Q: A glutamate sits on a helix of the target, with other acids on one side and greasy residues on the other. That target is a bacterial ferritin/DPS domain-containing protein, and the binder is a nanobody.

Target sequence: MKPIACDLPYPMLDNLVADVRTGQILSFAYATVNGELTAVLQYAYQNFLLQTADEQTAEILMGISMTEMHHFKLLGTTMYKLGVTPTVTQRPGGNVPYNSGCVSQSTNIQKMLMDDLKSELNAIAEYKKMLMVMRNEQVEALVERIILDEQLHVETLKQLMTSAKSN

Starting nanobody: QVKLQQSGGGLVQPGGSLRLSCAASESPPGLNRMGWYRQAPGNQRELVATIIGFVVTIYADSVKGRFTISRDNAKNTVYLQMNNLEPGDTAVYYCNLRIRTYNGKYQSYWGQGTQVTVSS

Co-folded model of the target and the binder:
């Protein structure tokens, strides 16, 4: 099972200085409704449902989930280094716990793929907004690297949707 | 050291088009970002458009739909196609290259600037 990620290294963010504003910006992609945690769980759920019905699609979706887990780890680790405790809450700085209501749990493969594509496009838009307002060069490098994987996921999902139509 | 050589620009009437070019003296290593900033007199330099790697583009809201950034790897060159120009686009345009290092730091290089003037 292979992660679906661009063939480029992720930056090592050594010697980060505390920067709470930047950590709060990152938290919008961490455990929010459309954040990385939702992506991890949504793709993994879809893999579980498709393992016997469409093994090739199931393998690809798990590969995406693995990459999103890595993004989740990078965000949580970086938030903590910046001075923001990576609590699993739906809203930055809030007390609304994360729950399964954030995750699309469709049982229909076409709806799964449509929901995934919408989520990836929303994630890309969110990361682009971060890059417009972020003033931390080291963390910008991380976001720039992550957004390349999200674009790859969009392309991967479009290919899966095309193959599903042909069958 | 990477040097950035800009070309293009000039005077154009509203509704006109211009194409800016920025050539890097050598192929930028690793993950890098090339883009365009602009500065009108009395204002701060602002982002116009940038391209990350070769696929992810970001545009300022004021230029979306009118400007297009593209990149030619073989020539180490970034282009800004500027259509339907408005007087508010009048500024000095600067090319920028950011080269990301393995540890997330970067080096930033700037072109010499080129004047774009939009007036009737």
């Amino acid at each position: 099972m292979k992660p679906i990620a661009c063939d480029l290294p992720y930056p090592m963010l050594d010697n980060l200085v505390a920067d709470v504003r930047t950590g709060q910006i990152l938290s919008f992609a961490y455990a929010t409704v459309n954040g990385e945690l939702t992506a991890v769980l949504q793709y993994a759920y879809q893999n579980f449902l498709l393992q016997t019905a469409d093994e090739q699609t199931a393998e690809i979706l798990m590969g995406i989930s693995m990459t999103e887990m890595h993004h989740f780890k990078l965000l949580g680790t970086t938030m903590y280094k910046l001075g923001v405790t990576p609590t699993v809450t739906q809203r930055p700085g809030g007390n609304v716990p994360y729950n399964s209501g954030c995750v699309s749990q469709s049982t229909n493969i076409q709806k799964m793929l449509m929901d995934d594509l919408k989520s990836e496009l929303n994630a890309i838009a969110e990361y682009k907004k971060m890059l417009m307002v972020m003033r931390n060069e080291q963390v910008e490098a991380l976001v720039e690297r992550i957004i390349l994987d999200e674009q790859l996921h969009v392309e991967t999902l479009k290919q899966l949707m095309t193959s599903a139509k042909s069958n | 050291q990477v040097k950035l050589q800009q070309s293009g620009g000039g005077l154009v009437q509203p509704g006109g088009s211009l194409r800016l070019s920025c050539a890097a003296s050598e192929s930028p290593p690793g993950l890098n970002r090339m883009g365009w900033y602009r500065q009108a007199p009395g204002n701060q330099r602002e982002l116009v458009a940038t391209i990350i790697g070769f696929v992810v583009t970001i545009y300022a809201d004021s230029v979306k739909g009118r400007f297009t950034i593209s990149r030619d790897n073989a020539k180490n060159t970034v282009y800004l196609q500027m259509n339907n120009l408005e007087p508010g686009d009048t500024a000095v345009y600067y090319c920028n290259l950011r080269i990301r290092t393995y540890n997330g730091k970067y080096q930033s290089y700037w072109g010499q600037g080129t004047q774009v003037t939009v007036s009737s």

How do the two meet?

A: Every structure and binding effect here comes from computation, not measurement. Numbering is sequential along each chain, without an antibody scheme. That glutamate, the target's Glu144, pairs with the binder's Arg33. CDR2 covers the target's Leu131, Met132, Ile147 and Leu148, while CDR3 reaches its Glu137, Glu140, Ala141 and a loop at Pro9. Each variant alters the incumbent, the best nanobody so far, and is compared with it.

Q: What does p.Leu31Phe do in CDR1?

A: The modelled interface deteriorates sharply. Leu31 rests against the target's Arg145, but with phenylalanine no reliable pose emerges. A rigid ring may be too bulky here, though there are no contacts to confirm that.

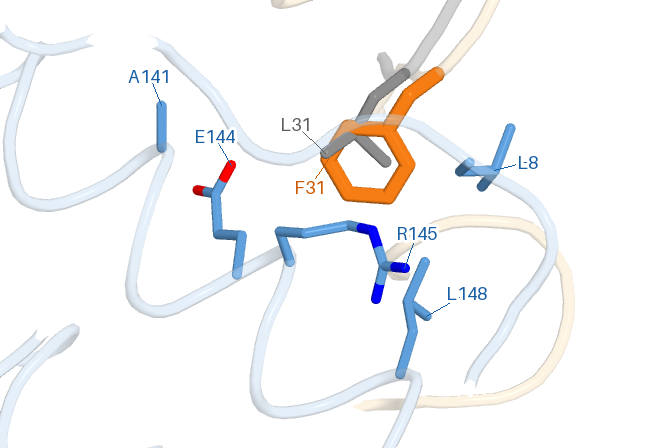
The p.Leu31Phe site near the target's Leu8, Arg145 and Leu148, with the old side chain gray, the new one orange and target residues blue. Only one of the repeated predictions is pictured each time, with dashes for its possible hydrogen bonds; some don't hold up in repeat predictions, and the text doesn't count them.

Q: And p.Tyr102Glu, in CDR3?

A: It scores about level, so the incumbent stays. Tyrosine lies against the target's Pro9, whereas the glutamate variant makes a backbone-to-backbone hydrogen bond with its Met12. The ring appears dispensable at this stage.

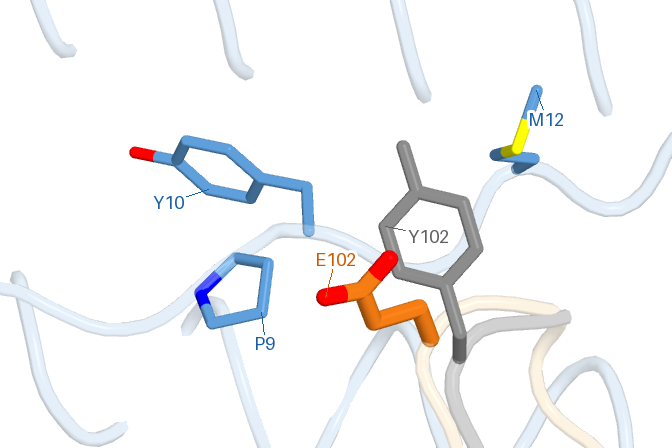
The p.Tyr102Glu site beside the target's Pro9, Tyr10 and Met12.

Q: How does p.Arg33Asn fare?

A: It scores far above the starting design and becomes the incumbent. Arginine's salt bridges to the target's Glu140 and Glu144 give way to a hydrogen bond from asparagine to Glu144. The binder's Arg98 also loses its bridge to Glu140, but its Arg100 now hydrogen-bonds to the backbone of the target's Glu137, and its Asn103 backbone to Gln138. The shorter side chain may let CDR3 settle more comfortably.

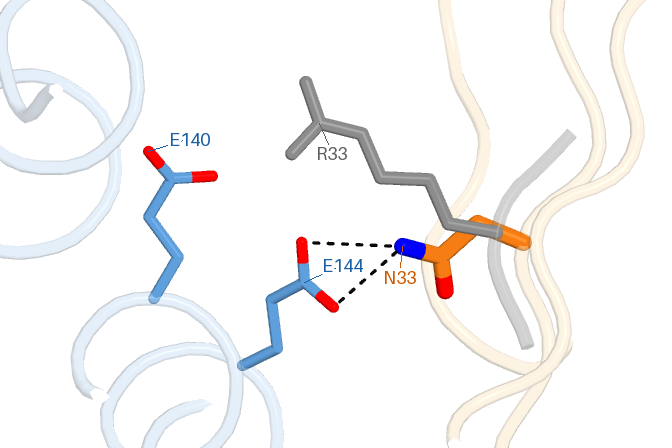
The p.Arg33Asn site with the target's Glu140 and Glu144.

Q: What about p.Ile58Val, in CDR2?

A: By the model, it is much less likely to bind. Isoleucine touches the target's Lys128, Leu131 and Met132; valine, one carbon smaller, reaches only Lys128. The new hydrogen bonds from the binder's Arg100 and Asn103 vanish too, suggesting that this hydrophobic contact helps seat the whole nanobody. Ile58 stays.

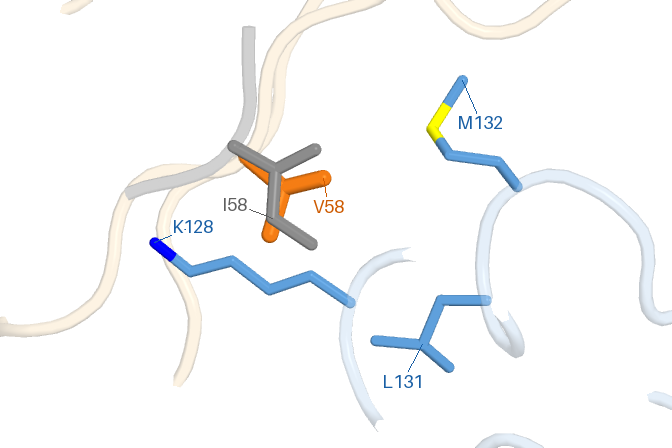
The p.Ile58Val site with the target's Lys128, Leu131 and Met132.

Q: What happens with p.Arg100Leu/p.Gly104Arg/p.Lys105Tyr, all in CDR3?

A: The modelled interface improves, and all three are carried forward. Position 100 gives up its contacts with the target's Glu137, Ala141 and Glu144, and as leucine nestles against Pro9, Tyr10, Pro11 and Arg145. Where glycine only grazes the target, Arg104 lies along its Pro11 and Met12 and hydrogen-bonds to the backbone of Tyr10 and Met12. Tyr105 makes no lasting contact, whereas lysine touches the target's Gln138.

The pose shifts as well. The binder's Leu31 gains the target's Leu148 and framework Gln44 bonds to its Arg135, while Ile58 leaves Leu131 and Met132, and Val55 leaves Gln151. A closer hold on the target's loop may explain the gain, but no single replacement can take the credit.

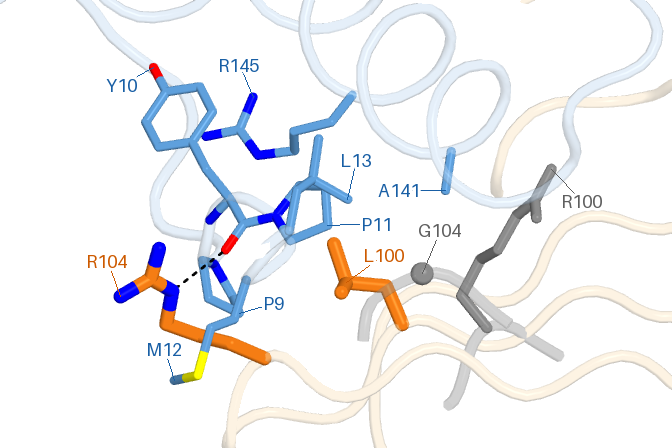
The p.Arg100Leu and p.Gly104Arg sites with the target's Pro9 to Leu13, Ala141 and Arg145.

Q: And p.Tyr106Val, next along that loop?

A: This variant scores above the incumbent and takes its place. Tyrosine hydrogen-bonds to the target's Glu137 and touches Ala141. Valine gives up that bond and fits among the target's Pro11, Gln138 and Ala141. A compact hydrophobic group seems to suit this junction of loop and helix.

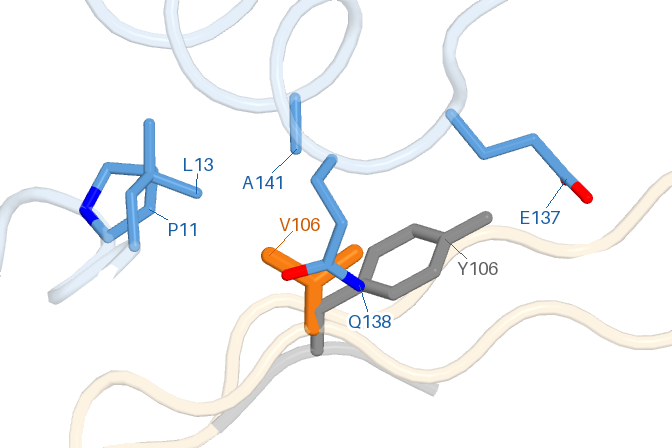
The p.Tyr106Val site with the target's Pro11, Glu137, Gln138 and Ala141.

Q: What follows from p.Ser108Asp, later in CDR3?

A: A large deterioration in the modelled interface, so serine stays. Its hydroxyl hydrogen-bonds to the target's Glu137, whereas aspartate finds no stable partner and the nanobody adopts a different pose. Losing that bond and bringing two acids together could both contribute.

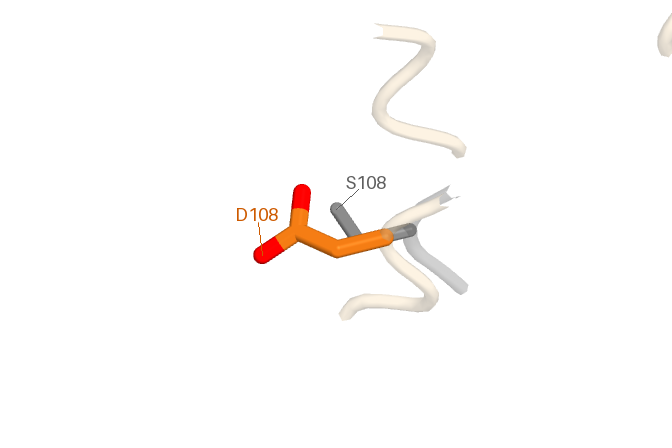
The p.Ser108Asp site, with the old binder laid onto the new pose.

Q: What does p.Gly53Gln do in CDR2?

A: The prediction hardly moves, and glycine is kept. Glutamine reaches the target's Leu148 where glycine has no regular contact, but the binder's Val106 slips off the target's Pro11. The two changes may offset each other.

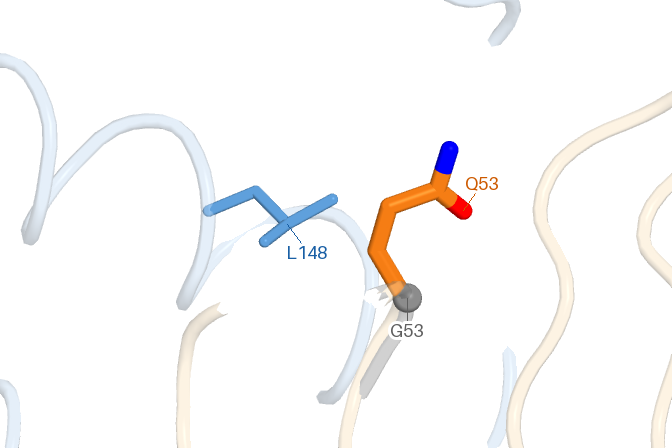
The p.Gly53Gln site beside the target's Leu148.

Q: How does p.Asn33Arg behave in this background?

A: It scores below the incumbent. Arginine turns the hydrogen bond with the target's Glu144 into a salt bridge, and the binder's Tyr105 and Arg98 gain contacts with Asp14 and Glu137, respectively. However, the binder's Leu31, Leu47 and Ile52 lose the target's Leu148, Leu131 and Ile147. The long side chain seems to cost hydrophobic packing, so Asn33 remains.

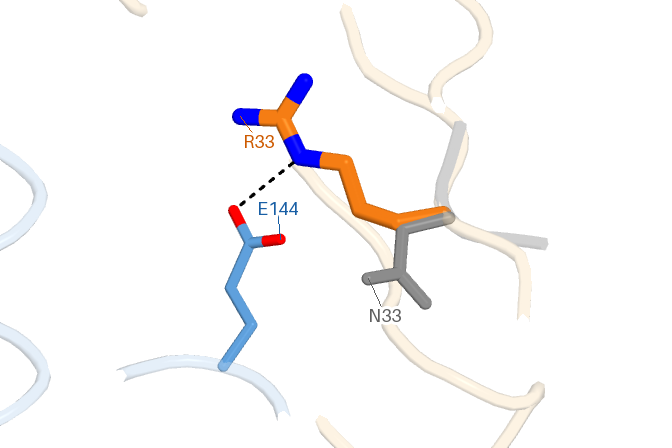
The p.Asn33Arg site with the target's Glu144.

Q: And p.Ser108Lys?

A: The model makes it far less likely to bind. Lysine forms a salt bridge with the target's Glu137, but the binder's Arg98 loses its own bridge to that acid. The binder's Gln44 and Leu47 also lose their bond to Arg135 and contact with Leu131, although its Arg104 gains the target's Asp14. Since both charges fare badly here, serine's small, neutral hydroxyl is probably what fits, and it stays.

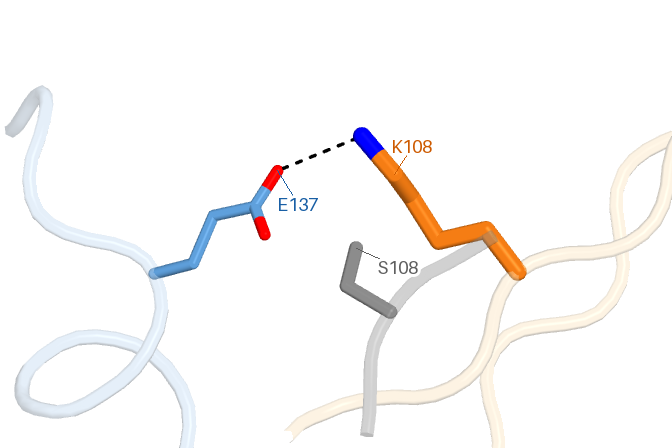
The p.Ser108Lys site with the target's Glu137.

Q: What comes of p.Leu31Met?

A: The modelled interface is about as good as before, and leucine is retained. Methionine keeps the contacts with the target's Leu8 and Leu148 and adds Glu144 and Arg145, while the binder's Val106 loses Pro11. A flexible chain seems tolerated where the earlier aromatic ring is not.

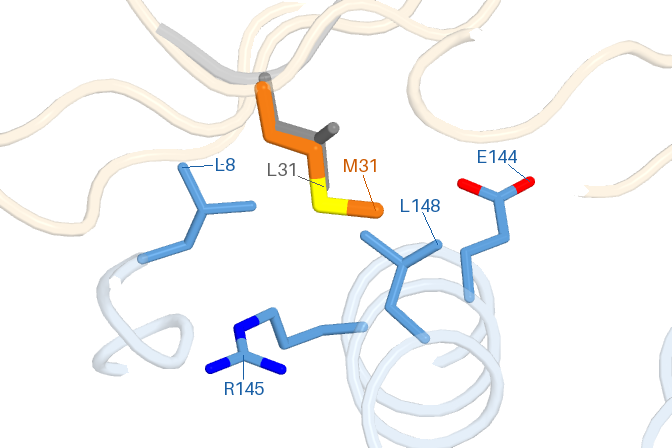
The p.Leu31Met site with the target's Leu8, Glu144, Arg145 and Leu148.

Q: What about p.Asn96Asp, at the base of CDR3?

A: It scores far below the incumbent and is dropped. Asparagine only brushes the target's Glu137, and aspartate has no consistent contact. The pose shifts, costing the binder's Arg98 its bridge to Glu137 and contact with Ala141, and its Leu47 the target's Leu131. Added negative charge near an acidic surface is a plausible cause.

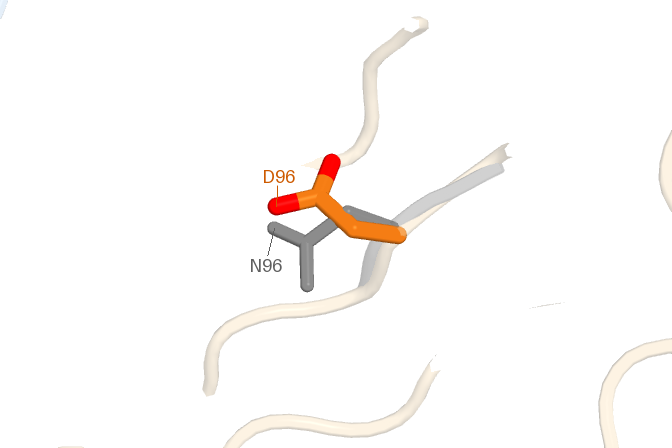
The p.Asn96Asp site, with the old binder laid onto the new pose.

Q: How does p.Leu100Pro turn out?

A: The modelled interface deteriorates greatly, so leucine stays. It spans the target's Tyr10, Pro11 and Arg145, while proline touches only Pro11. The binder's Thr101 gains Pro9, but its Arg104 loses Pro11 and the hydrogen bonds to the target's loop. Proline's short reach and constrained backbone probably reshape CDR3.

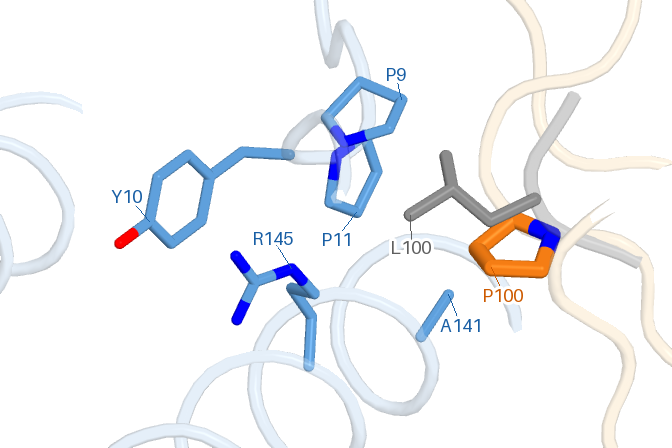
The p.Leu100Pro site with the target's Pro9, Tyr10, Pro11, Ala141 and Arg145.

Q: And p.Asn33Arg/p.Asn103Arg/p.Ser108Asp together?

A: The combination scores far below the incumbent, and none is kept. Arg33 bridges to the target's Glu144, position 103 still only skims its Met12, and Asp108 sits close to the like-charged Glu137. In the shifted pose the binder's Ile58 regains Leu131, but its Gln44, Leu47 and Ile52 lose contacts. The replacements at 33 and 108 are each unfavorable alone, so little can be concluded about Arg103.

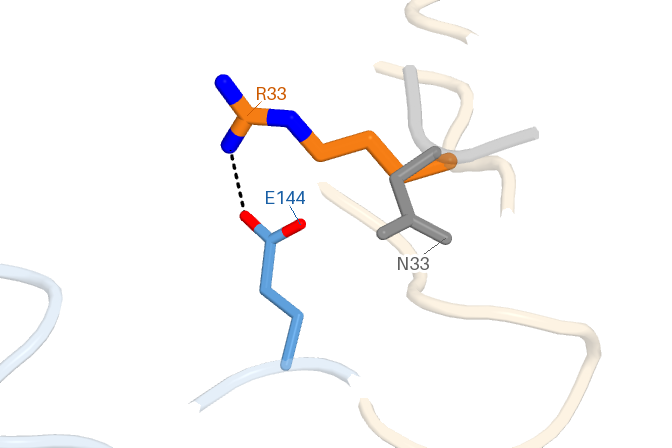
The p.Asn33Arg site of this variant with the target's Glu144.

Q: What does p.Arg98Phe do in CDR3?

A: Binding becomes much less likely, by the model. Arg98 forms salt bridges with the target's Glu137, Glu140 and Glu144 and lies over Ala141; with phenylalanine, no dependable pose is found. An uncharged ring presumably leaves that acidic cluster uncompensated. Arginine stays.

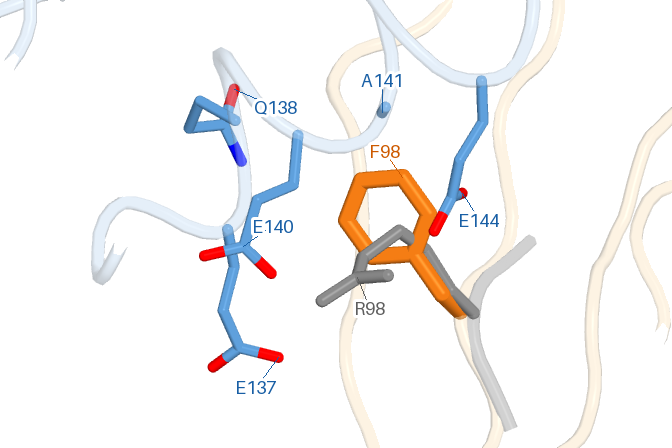
The p.Arg98Phe variant laid onto the earlier pose, with the target's Glu137, Glu140, Ala141 and Glu144.

Q: And p.Asn103Pro?

A: The modelled interface deteriorates severely, and asparagine stays. It has only a faint contact with the target's Met12, and proline has no steady one. The neighbors change more: the binder's Leu100 and Arg104 lose their hold on the target's Tyr10, and Arg104 leaves Pro11, despite new contacts with Ala141 and Asp14. Proline probably distorts the turn that positions them.

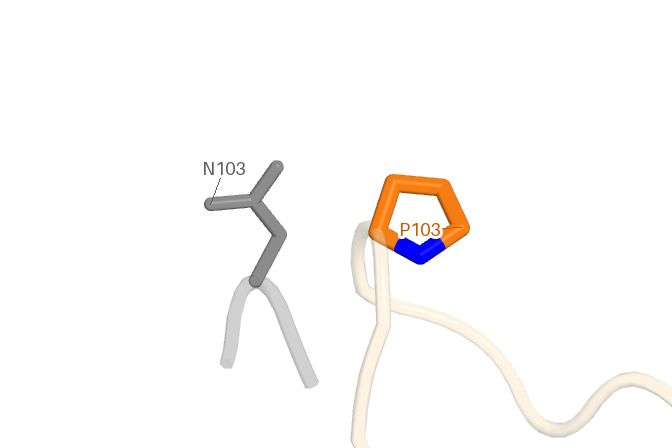
The p.Asn103Pro site, with the old binder laid onto the new pose.

Q: What about p.Arg104Lys?

A: It scores much the same, leaving the incumbent in place. Arginine runs along the target's loop from Pro9 to Met12, while lysine merely grazes Met12. The binder's Leu100 and Val106 each lose some contact, but its Tyr102 gains hydrogen bonds to the target's Asp7 and Leu8 backbone, which may compensate.

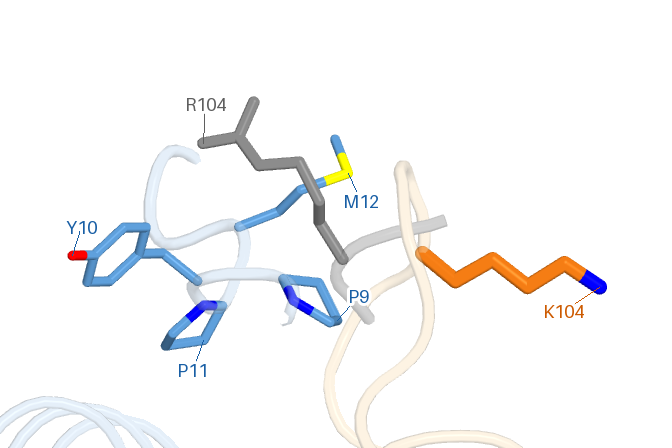
The p.Arg104Lys site with the target's Pro9 to Met12.

Q: Which design is best overall?

A: The one carrying p.Arg33Asn/p.Arg100Leu/p.Gly104Arg/p.Lys105Tyr/p.Tyr106Val. It scores far above the start, with a confidently predicted interface.

Final nanobody: QVKLQQSGGGLVQPGGSLRLSCAASESPPGLNNMGWYRQAPGNQRELVATIIGFVVTIYADSVKGRFTISRDNAKNTVYLQMNNLEPGDTAVYYCNLRILTYNRYVQSYWGQGTQVTVSS

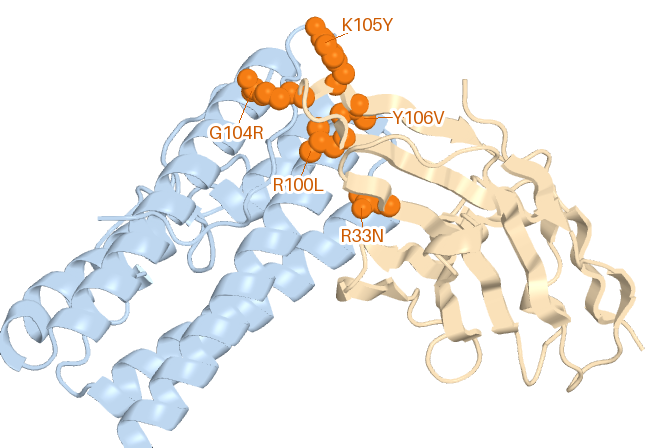
The whole final complex, with the target pale blue, the binder pale orange and side chains that differ from the start as orange spheres.

Q: What does this target want from a binder?

A: At its acidic cluster, the predictions favor the binder's Arg98 surrounded by small, neutral polar residues: Asn33 for the target's Glu144, Ser108 for Glu137, and Asn96 nearby. Toward the target's proline-rich loop, they favor the hydrophobic Leu100 and compact Val106, with arginine or lysine at 104. On the greasy helical surface, they favor leucine or methionine at 31 and isoleucine over valine at 58, alongside the unvaried contacts of the binder's Leu47, Ile52 and Val56.

They disfavor phenylalanine at 31 or 98, proline at 100 or 103, aspartate at 96, either charge at 108, and arginine at 33. On this acidic surface, an extra salt bridge does not guarantee better predicted binding when the surrounding contacts loosen.